The target is the C-terminal part of PrcB from Noviherbaspirillum humi, and the binder is a nanobody.

Target sequence: MPSNSSFQASQSLSGTAPVQSLPFETLDRSSYSGVEQPLLTVVRDQNGWSDLWRVHTRLITPAPSQPSVDLARQMVIGVFAGTKPNGCHGIQVREITLDQGVMTVRYQEETPGPQSMCAQALTAPSHLITTAAFAGEVRFLKQP
Starting binder sequence: EVQLVESGGGLVQAGGSLRLSCVASGITLSDSITAWYRQPPGNERDWVATIVEDYTAYADSVKGRFTVSRDNAKNTLYLQMNSLEPEDTATYYCWDSFANIWGQGTLVTVSS

Predicted starting complex, target first:
Amino acid sequence: MPSNSSFQASQSLSGTAPVQSLPFETLDRSSYSGVEQPLLTVVRDQNGWSDLWRVHTRLITPAPSQPSVDLARQMVIGVFAGTKPNGCHGIQVREITLDQGVMTVRYQEETPGPQSMCAQALTAPSHLITTAAFAGEVRFLKQP
Amino acid sequence: EVQLVESGGGLVQAGGSLRLSCVASGITLSDSITAWYRQPPGNERDWVATIVEDYTAYADSVKGRFTVSRDNAKNTLYLQMNSLEPEDTATYYCWDSFANIWGQGTLVTVSS
Repeated sequence: MPSNSSFQASQSLSGTAPVQSLPFETLDRSSYSGVEQPLLTVVRDQNGWSDLWRVHTRLITPAPSQPSVDLARQMVIGVFAGTKPNGCHGIQVREITLDQGVMTVRYQEETPGPQSMCAQALTAPSHLITTAAFAGEVRFLKQP
Repeated sequence: EVQLVESGGGLVQAGGSLRLSCVASGITLSDSITAWYRQPPGNERDWVATIVEDYTAYADSVKGRFTVSRDNAKNTLYLQMNSLEPEDTATYYCWDSFANIWGQGTLVTVSS
């Protein structure tokens, strides 16, 4: 279908474009985040990114280097599952789409199958990604 | 001393509205990630909403009904809750990334 985005003057993603699947890249994926509660967040500035990284890595010594992100052109999305009872849990961003001016971040929590052998340790799965900056509404949708 | 203090909870009928406040002292909220959570009776603490700078995000169950905001001059985080449903009954907590701390919570009870 043709896009109507030519009528938009914004530097943000167009609100009238057809559904688009947007690219993203992993900044970090860890089972041992210092963010021990469920959290879904978007970060668009350096202070927010540095604070998130600090909390995220607070249990790791020495602290890992913060990934560089060009926050003028990109933003960070974080999905955090919170504390889980074993090492077979995970979380990841699966897809980002833009539909009618709303960005939807689809993420999935992985759970162990009935026959999984899992490390008997508490974990806190996380996935941090970067994608193009978007000033509009962002929704998070958990996939089955 | 760093603390977050939630207030504004209470008993409200379904369809009603409440505005929760979270006042911070000992830290400045304007540069941190702040978020609202809720813990229904007998259940785990669930994420409700996040605000950082001028960006907000919401759990699907509250989208369109709840609005998070922040008044930096008052160092206060707000949650405006409209069209309340019995399923919104919970203790509501705020959280701040800079100090990695929680408030004590404020109870919201929505009657049917």

Everything said here about structure and binding comes from computation, not from measurement. Residues are numbered sequentially along each chain.

## Step 1: N100W

N100W on the binder: predicted binding is down against the reference, which at this point is the starting design. N100 sits in CDR3, at the edge of the interface, where it only just comes near the target's R58. The swap trades a small polar side chain for a large aromatic one. The model finds no placement of the W100 variant that it trusts, so there are no new contacts to read. A plausible reason is that this spot has little use for so much bulk, but the contacts cannot confirm it. N100 stays in the reference.

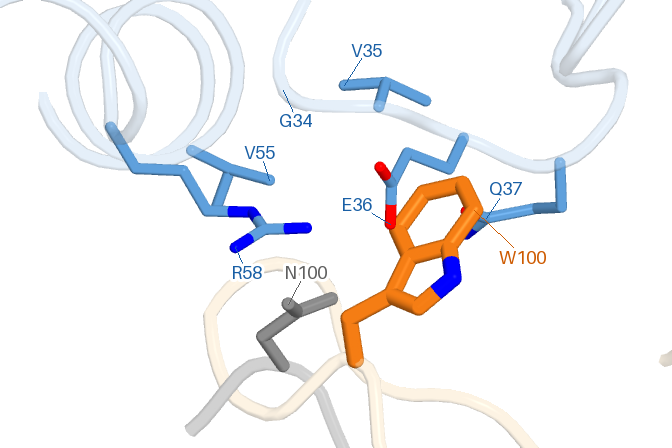
Close-up of N100W laid onto the earlier design's pose, with the old side chain in gray, the new one in orange and target residues including V55 and R58 in blue. These views use one predicted model apiece and draw its polar contacts as dashes; the text follows the consensus of the predictions, so the two can differ.

## Step 2: S32G + I33F + Y55T

Given S32G + I33F + Y55T, two swaps in CDR1 and one in CDR2, the model would expect binding that is improved over the reference. I33 packs against the target's L52 alone, whereas F33 reaches L39, L52 and V55. At position 55, tyrosine touches V42, R44 and V138, and the smaller threonine keeps only the first two. Position 32 stays on the fringe, near D51, with either residue.

The whole binder also shifts on the target. V52 now meets G48 and E53 meets N47, while Y37, T50 and A57 lose their packing on P38, T41 and F140. The larger aromatic ring at 33 probably suits its greasy neighbors, but the three swaps arrive together and none can be credited alone. All three carry forward into the new reference.

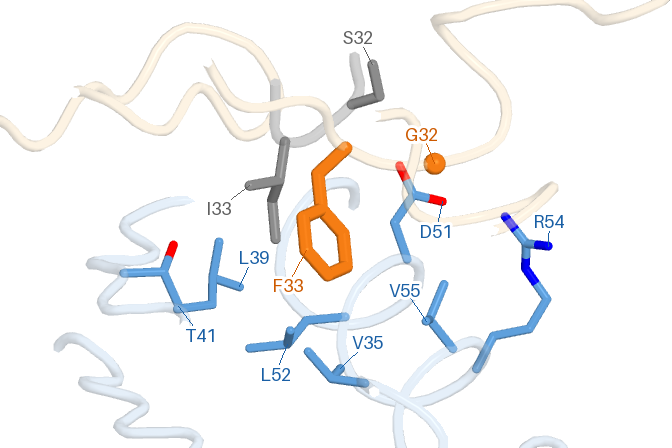
Close-up of I33F and S32G, with target residues including L39, D51, L52 and V55.

## Step 3: E53K

The modelled guess is that E53K, in CDR2, weakens binding by a wide margin. E53 packs on the target's D45 and N47, and its negative charge lies close to two others, D45 and D51. On charge alone, lysine should look like a remedy, since it would put a positive group beside two acids. Yet the model cannot settle on a pose for the K53 variant, and with no new contacts to inspect, the result goes unexplained. It is a useful caution: like charges near each other do not guarantee that reversing one will help. E53 is retained.

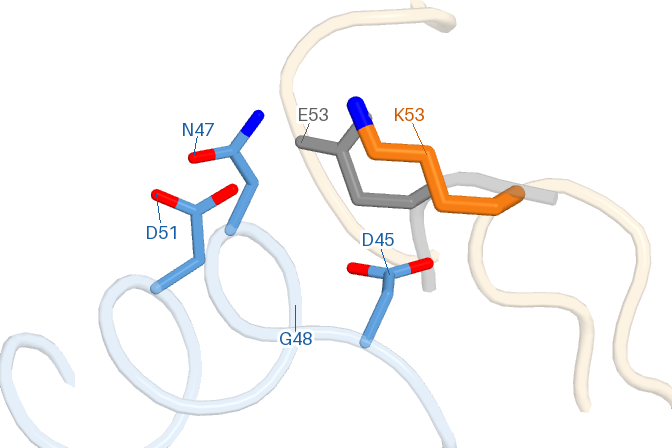
Close-up of E53K, with target residues D45, N47, G48 and D51.

## Step 4: D54T + A57G + S97N

Judged against the reference, D54T + A57G + S97N is predicted to confer much diminished binding to the target. Two of these swaps are in CDR2 and one is in CDR3. Before them, D54 lies loosely near D45, and A57 has only light contact with L40, V42 and F140. S97 does more: it packs on V55, and its backbone hydrogen-bonds to R58.

The variant has no reliable modelled pose, so its contacts are unknown. S97 has the most to lose, but with three swaps made at once the blame cannot be assigned. None is kept.

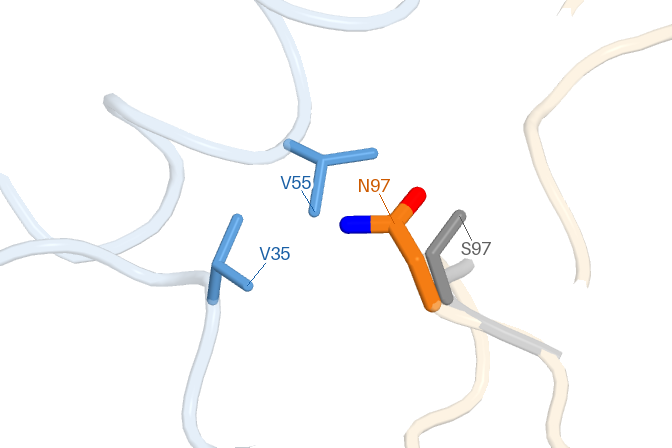
Close-up of S97N laid onto the earlier design's pose, with target residues V35 and V55.

## Step 5: F33R

The complex between the target and the F33R variant is predicted to bind far less tightly than the reference. This swap stands alone, so the effect belongs to position 33. In the reference, F33 of CDR1 rests on L39, L52 and V55, all greasy target side chains. Arginine is long and charged, and the model offers no trustworthy pose for it. The likely reason is that a charge is poorly matched to such hydrophobic surroundings. F33 remains.

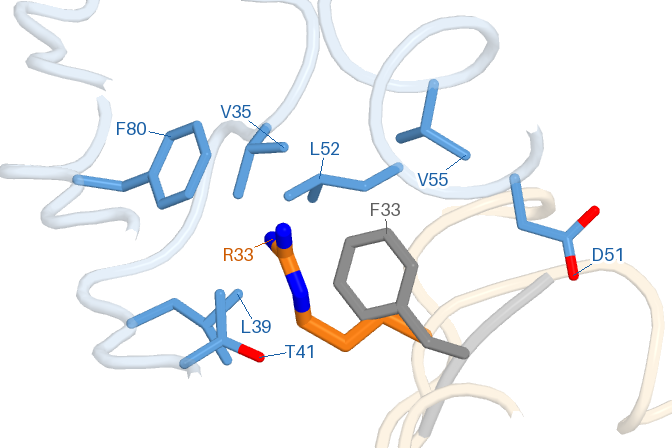
Close-up of F33R laid onto the earlier design's pose, with target residues including L39, L52 and V55.

## Step 6: S97L

When introduced into this binder, S97L is predicted to improve binding to the target by a large margin. S97, in CDR3, packs on V55 and makes a backbone hydrogen bond to R58. L97 gives up that hydrogen bond but packs on V35, L52 and V55.

The neighborhood rearranges too. F33 leaves V55 and gains T41 and V43, and Y37 regains P38, while V52 loses G48 and E53 loses N47. The likely reason for the gain is that a larger, greasy side chain suits this hydrophobic part of the target better than a small polar one. L97 joins the reference.

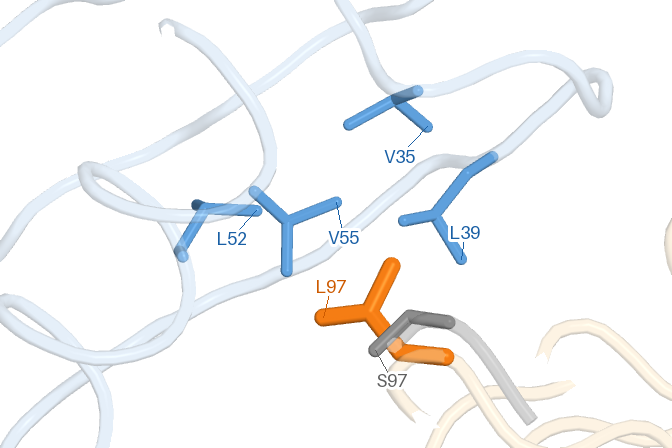
Close-up of S97L, with target residues V35, L39, L52 and V55.

## Step 7: T55N

T55N on the binder: predicted binding is far down against the reference. T55, in CDR2, packs on the target's V42 and R44 and hydrogen-bonds to R44. N55 keeps both interactions with R44 but no longer packs on V42. Nearby, T50 also loses its packing on T41. Asparagine is the more polar of the two and lacks threonine's methyl group, which probably makes it a poorer neighbor for V42. Keeping a hydrogen bond is evidently not enough here. T55 stays.

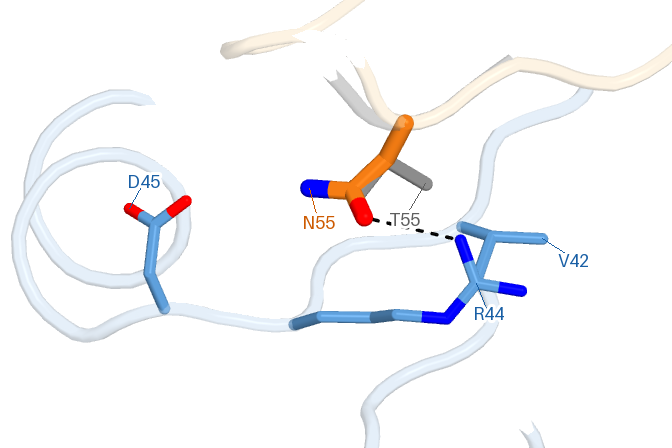
Close-up of T55N, with target residues V42, R44 and D45.

## Step 8: T50N

Given T50N, the model would expect binding that is greatly diminished. T50, also in CDR2, hydrogen-bonds to the backbone of the target's L40 and packs on L39 and T41. N50 keeps the bond to L40 and the packing on T41, and even adds a hydrogen bond to T41. What disappears is the contact with L39, both from position 50 and from the binder's W47. The likely lesson is that the extra hydrogen bond does not repay the lost hydrophobic packing. T50 is kept.

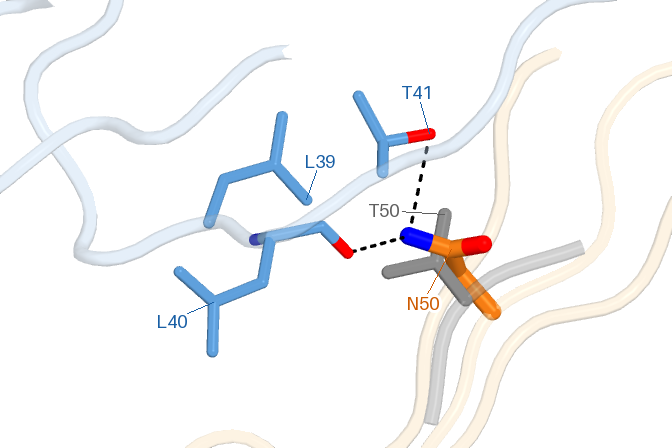
Close-up of T50N, with target residues L39, L40 and T41.

## Step 9: T55G + Y58V + L97W

The modelled guess is that T55G + Y58V + L97W weakens binding severely. In the reference, T55 touches V42 and R44, Y58 pairs backbone to backbone with V138 and F140, and L97 packs on V35, L52 and V55. The swaps strip the side chain from 55, shrink the one at 58 and put a bulky aromatic at 97.

No dependable pose emerges for the variant. Glycine cannot supply the side-chain contacts of T55, which may contribute, but this step does not separate the three effects. The reference is unchanged.

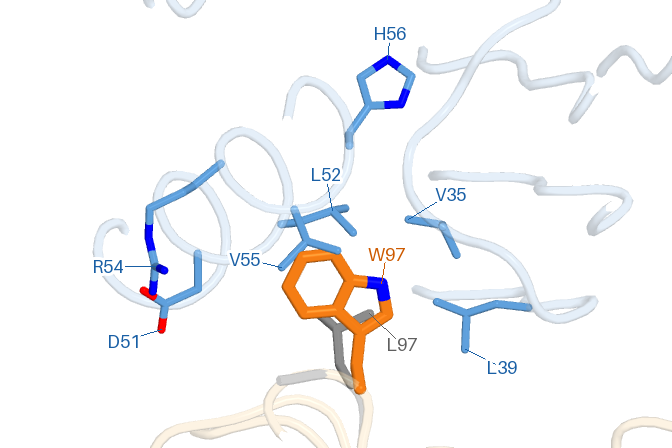
Close-up of L97W laid onto the earlier design's pose, with target residues including V35, L52 and V55.

## Step 10: F33Q + A57M + L97I

Judged against the reference, F33Q + A57M + L97I is predicted to confer far weaker binding to the target. F33 packs on L39, T41, V43 and L52, A57 packs on F140, and L97 covers V35, L52 and V55. Again the model has no confidence in where the variant sits.

Replacing F33 with polar glutamine is a reasonable suspect, since F33R alone also fares badly at this greasy site. That is only a suspicion, because A57M and L97I are never tried by themselves. All three original residues stay.

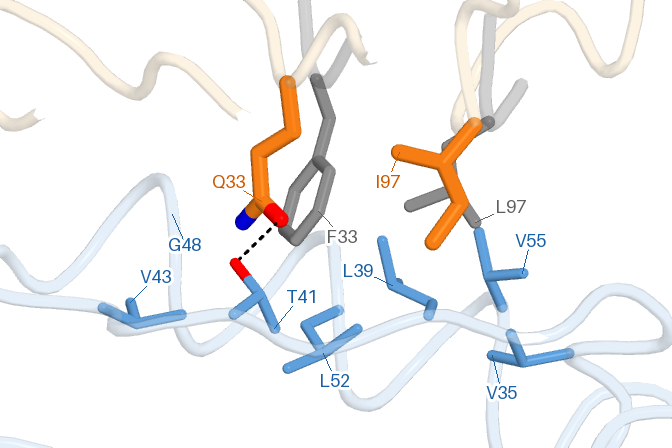
Close-up of F33Q and L97I, with target residues including L39, V43, L52 and V55.

## Step 11: F98L

The complex between the target and the F98L variant is predicted to bind more tightly than the reference. F98, in CDR3, packs on D51, R54 and V55. L98 keeps only D51, so the swapped position itself makes fewer contacts. The one gain elsewhere is V52 packing on V43. That is a thin basis for an improvement, and the contacts do not really explain it. L98 carries forward all the same.

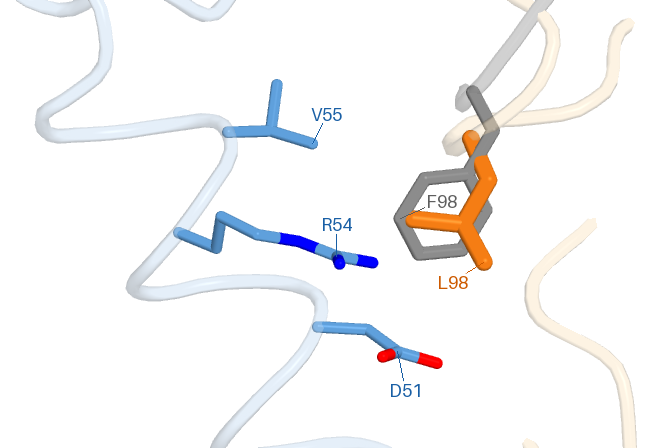
Close-up of F98L, with target residues D51, R54 and V55.

## Step 12: V52R

When introduced into this binder, V52R is predicted to have almost no effect on binding to the target. V52, in CDR2, packs on V43. R52 instead forms a salt bridge with D45 and packs on G48, as its positive charge allows.

Other contacts shift around it. F33 loses L39 and T41 but gains G48, W47 loses L39, and L97 gains V35 and L39. The new salt bridge is probably offset by the disturbed hydrophobic packing. With no clear advantage, the swap is not adopted, and V52 stays.

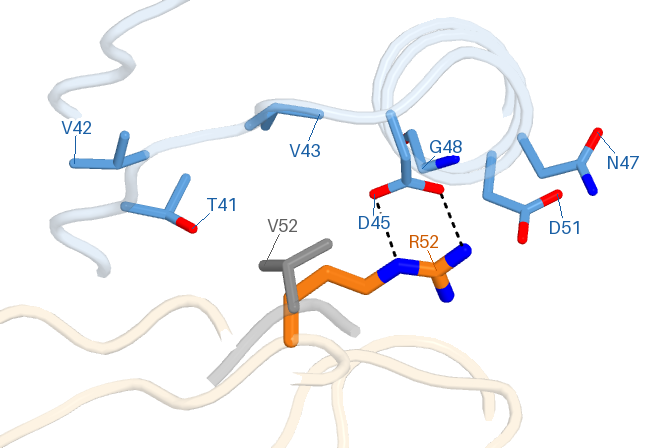
Close-up of V52R, with target residues including V43, D45 and G48.

## Step 13: W95F

W95F on the binder: predicted binding is about flat against the reference. W95, in CDR3, packs on Q37 and L39, and the smaller F95 keeps only Q37. L97 picks up L39 but lets go of L52, and V52 loses V43. Both residues at 95 are aromatic and hydrophobic, which may be why the exchange costs so little. W95 remains in the reference.

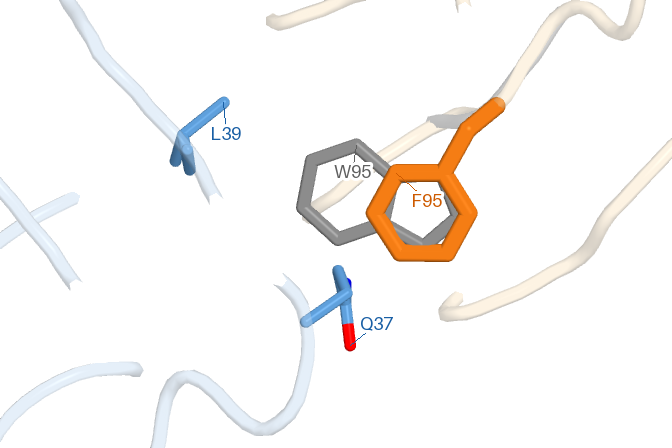
Close-up of W95F, with target residues Q37 and L39.

## Step 14: L98S

Given L98S, the model would expect binding that is greatly diminished. L98 packs on D51, while S98 hydrogen-bonds to both D51 and R54. On paper that looks like a fair trade. Elsewhere, though, T50 loses T41, V52 loses V43, and Y58 loses its backbone pairing with V138. The likely reading is that a small polar residue here cannot make up for contacts lost around it. L98 is kept.

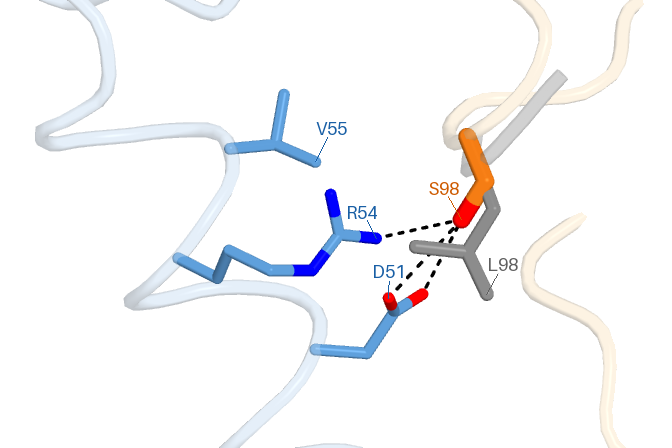
Close-up of L98S, with target residues D51, R54 and V55.

## Step 15: L98H

The modelled guess is that L98H weakens binding. H98 still packs on D51, just as L98 does, and the only listed loss is V52's contact with V43. W95F loses that same contact at almost no predicted cost, so it hardly accounts for the drop. Histidine's greater polarity may matter, but the contacts leave the question open. L98 stays.

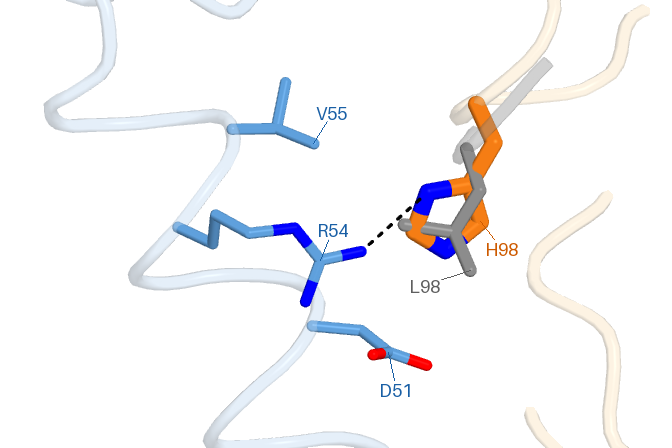
Close-up of L98H, with target residues D51, R54 and V55.

## Step 16: V52I

Judged against the reference, V52I is predicted to confer far weaker binding to the target. The change is chemically small, from one greasy side chain to a slightly larger one. I52 lies near T41, V42, V43, D45 and G48 without packing firmly on any of them.

K63 gains a salt bridge with E137, but F33 loses V43, and T50 loses both its hydrogen bond to the backbone of L40 and its packing on T41. Size alone is a poor explanation, since the larger R52 is tolerated. The losses at T50 are the likelier cause. V52 stays.

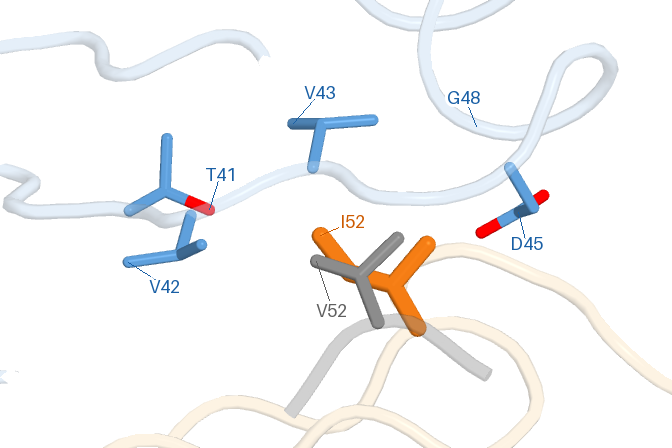
Close-up of V52I, with target residues T41, V42, V43, D45 and G48.

## The final design

The overall best is the design reached at step 11, which carries S32G + I33F + Y55T + S97L + F98L. It is predicted to bind far better than the starting design, with a confidently modelled interface.

Final binder sequence: EVQLVESGGGLVQAGGSLRLSCVASGITLSDGFTAWYRQPPGNERDWVATIVEDTTAYADSVKGRFTVSRDNAKNTLYLQMNSLEPEDTATYYCWDLLANIWGQGTLVTVSS

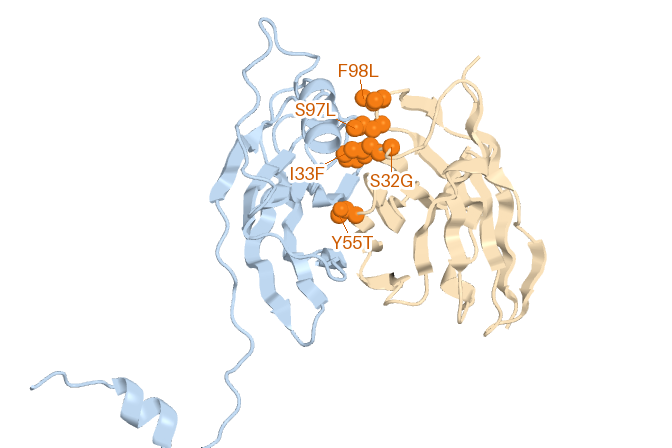
The whole final complex, with the target in pale blue, the binder in pale orange and the side chains that differ from the start as orange spheres.

## What this target wants from a binder

The predictions favor a hydrophobic core set against the target's L39, V43, L52 and V55. Binder positions 33 and 97 supply much of it. Position 33 favors a large aromatic such as phenylalanine, and arginine there is strongly disfavored. Position 97 favors leucine over serine. Asparagine, tryptophan and isoleucine at 97 appear only in losing combinations, so their own effects remain unknown.

Around that core, CDR2 needs small, well-fitted side chains. Threonine suits both 50 and 55, where it combines a hydrogen bond with packing, and asparagine at either is predicted to cost a great deal. Position 52 accepts valine or arginine but not isoleucine. Position 53 favors glutamate over lysine, despite the acids nearby.

In CDR3, position 98 favors leucine over phenylalanine, serine or histidine, though the contacts do not fully say why. Position 95 accepts either tryptophan or phenylalanine, and position 100 is better left as asparagine than made tryptophan. At the other edge, the final model shows D60 in a salt bridge with the target's R139, and Y58 pairing through its backbone with V138 and F140. D60 is never varied and Y58 only in company, so their importance is inferred.

The main things to avoid are charge in the greasy center, and polar swaps that win or keep a hydrogen bond while giving up hydrophobic packing.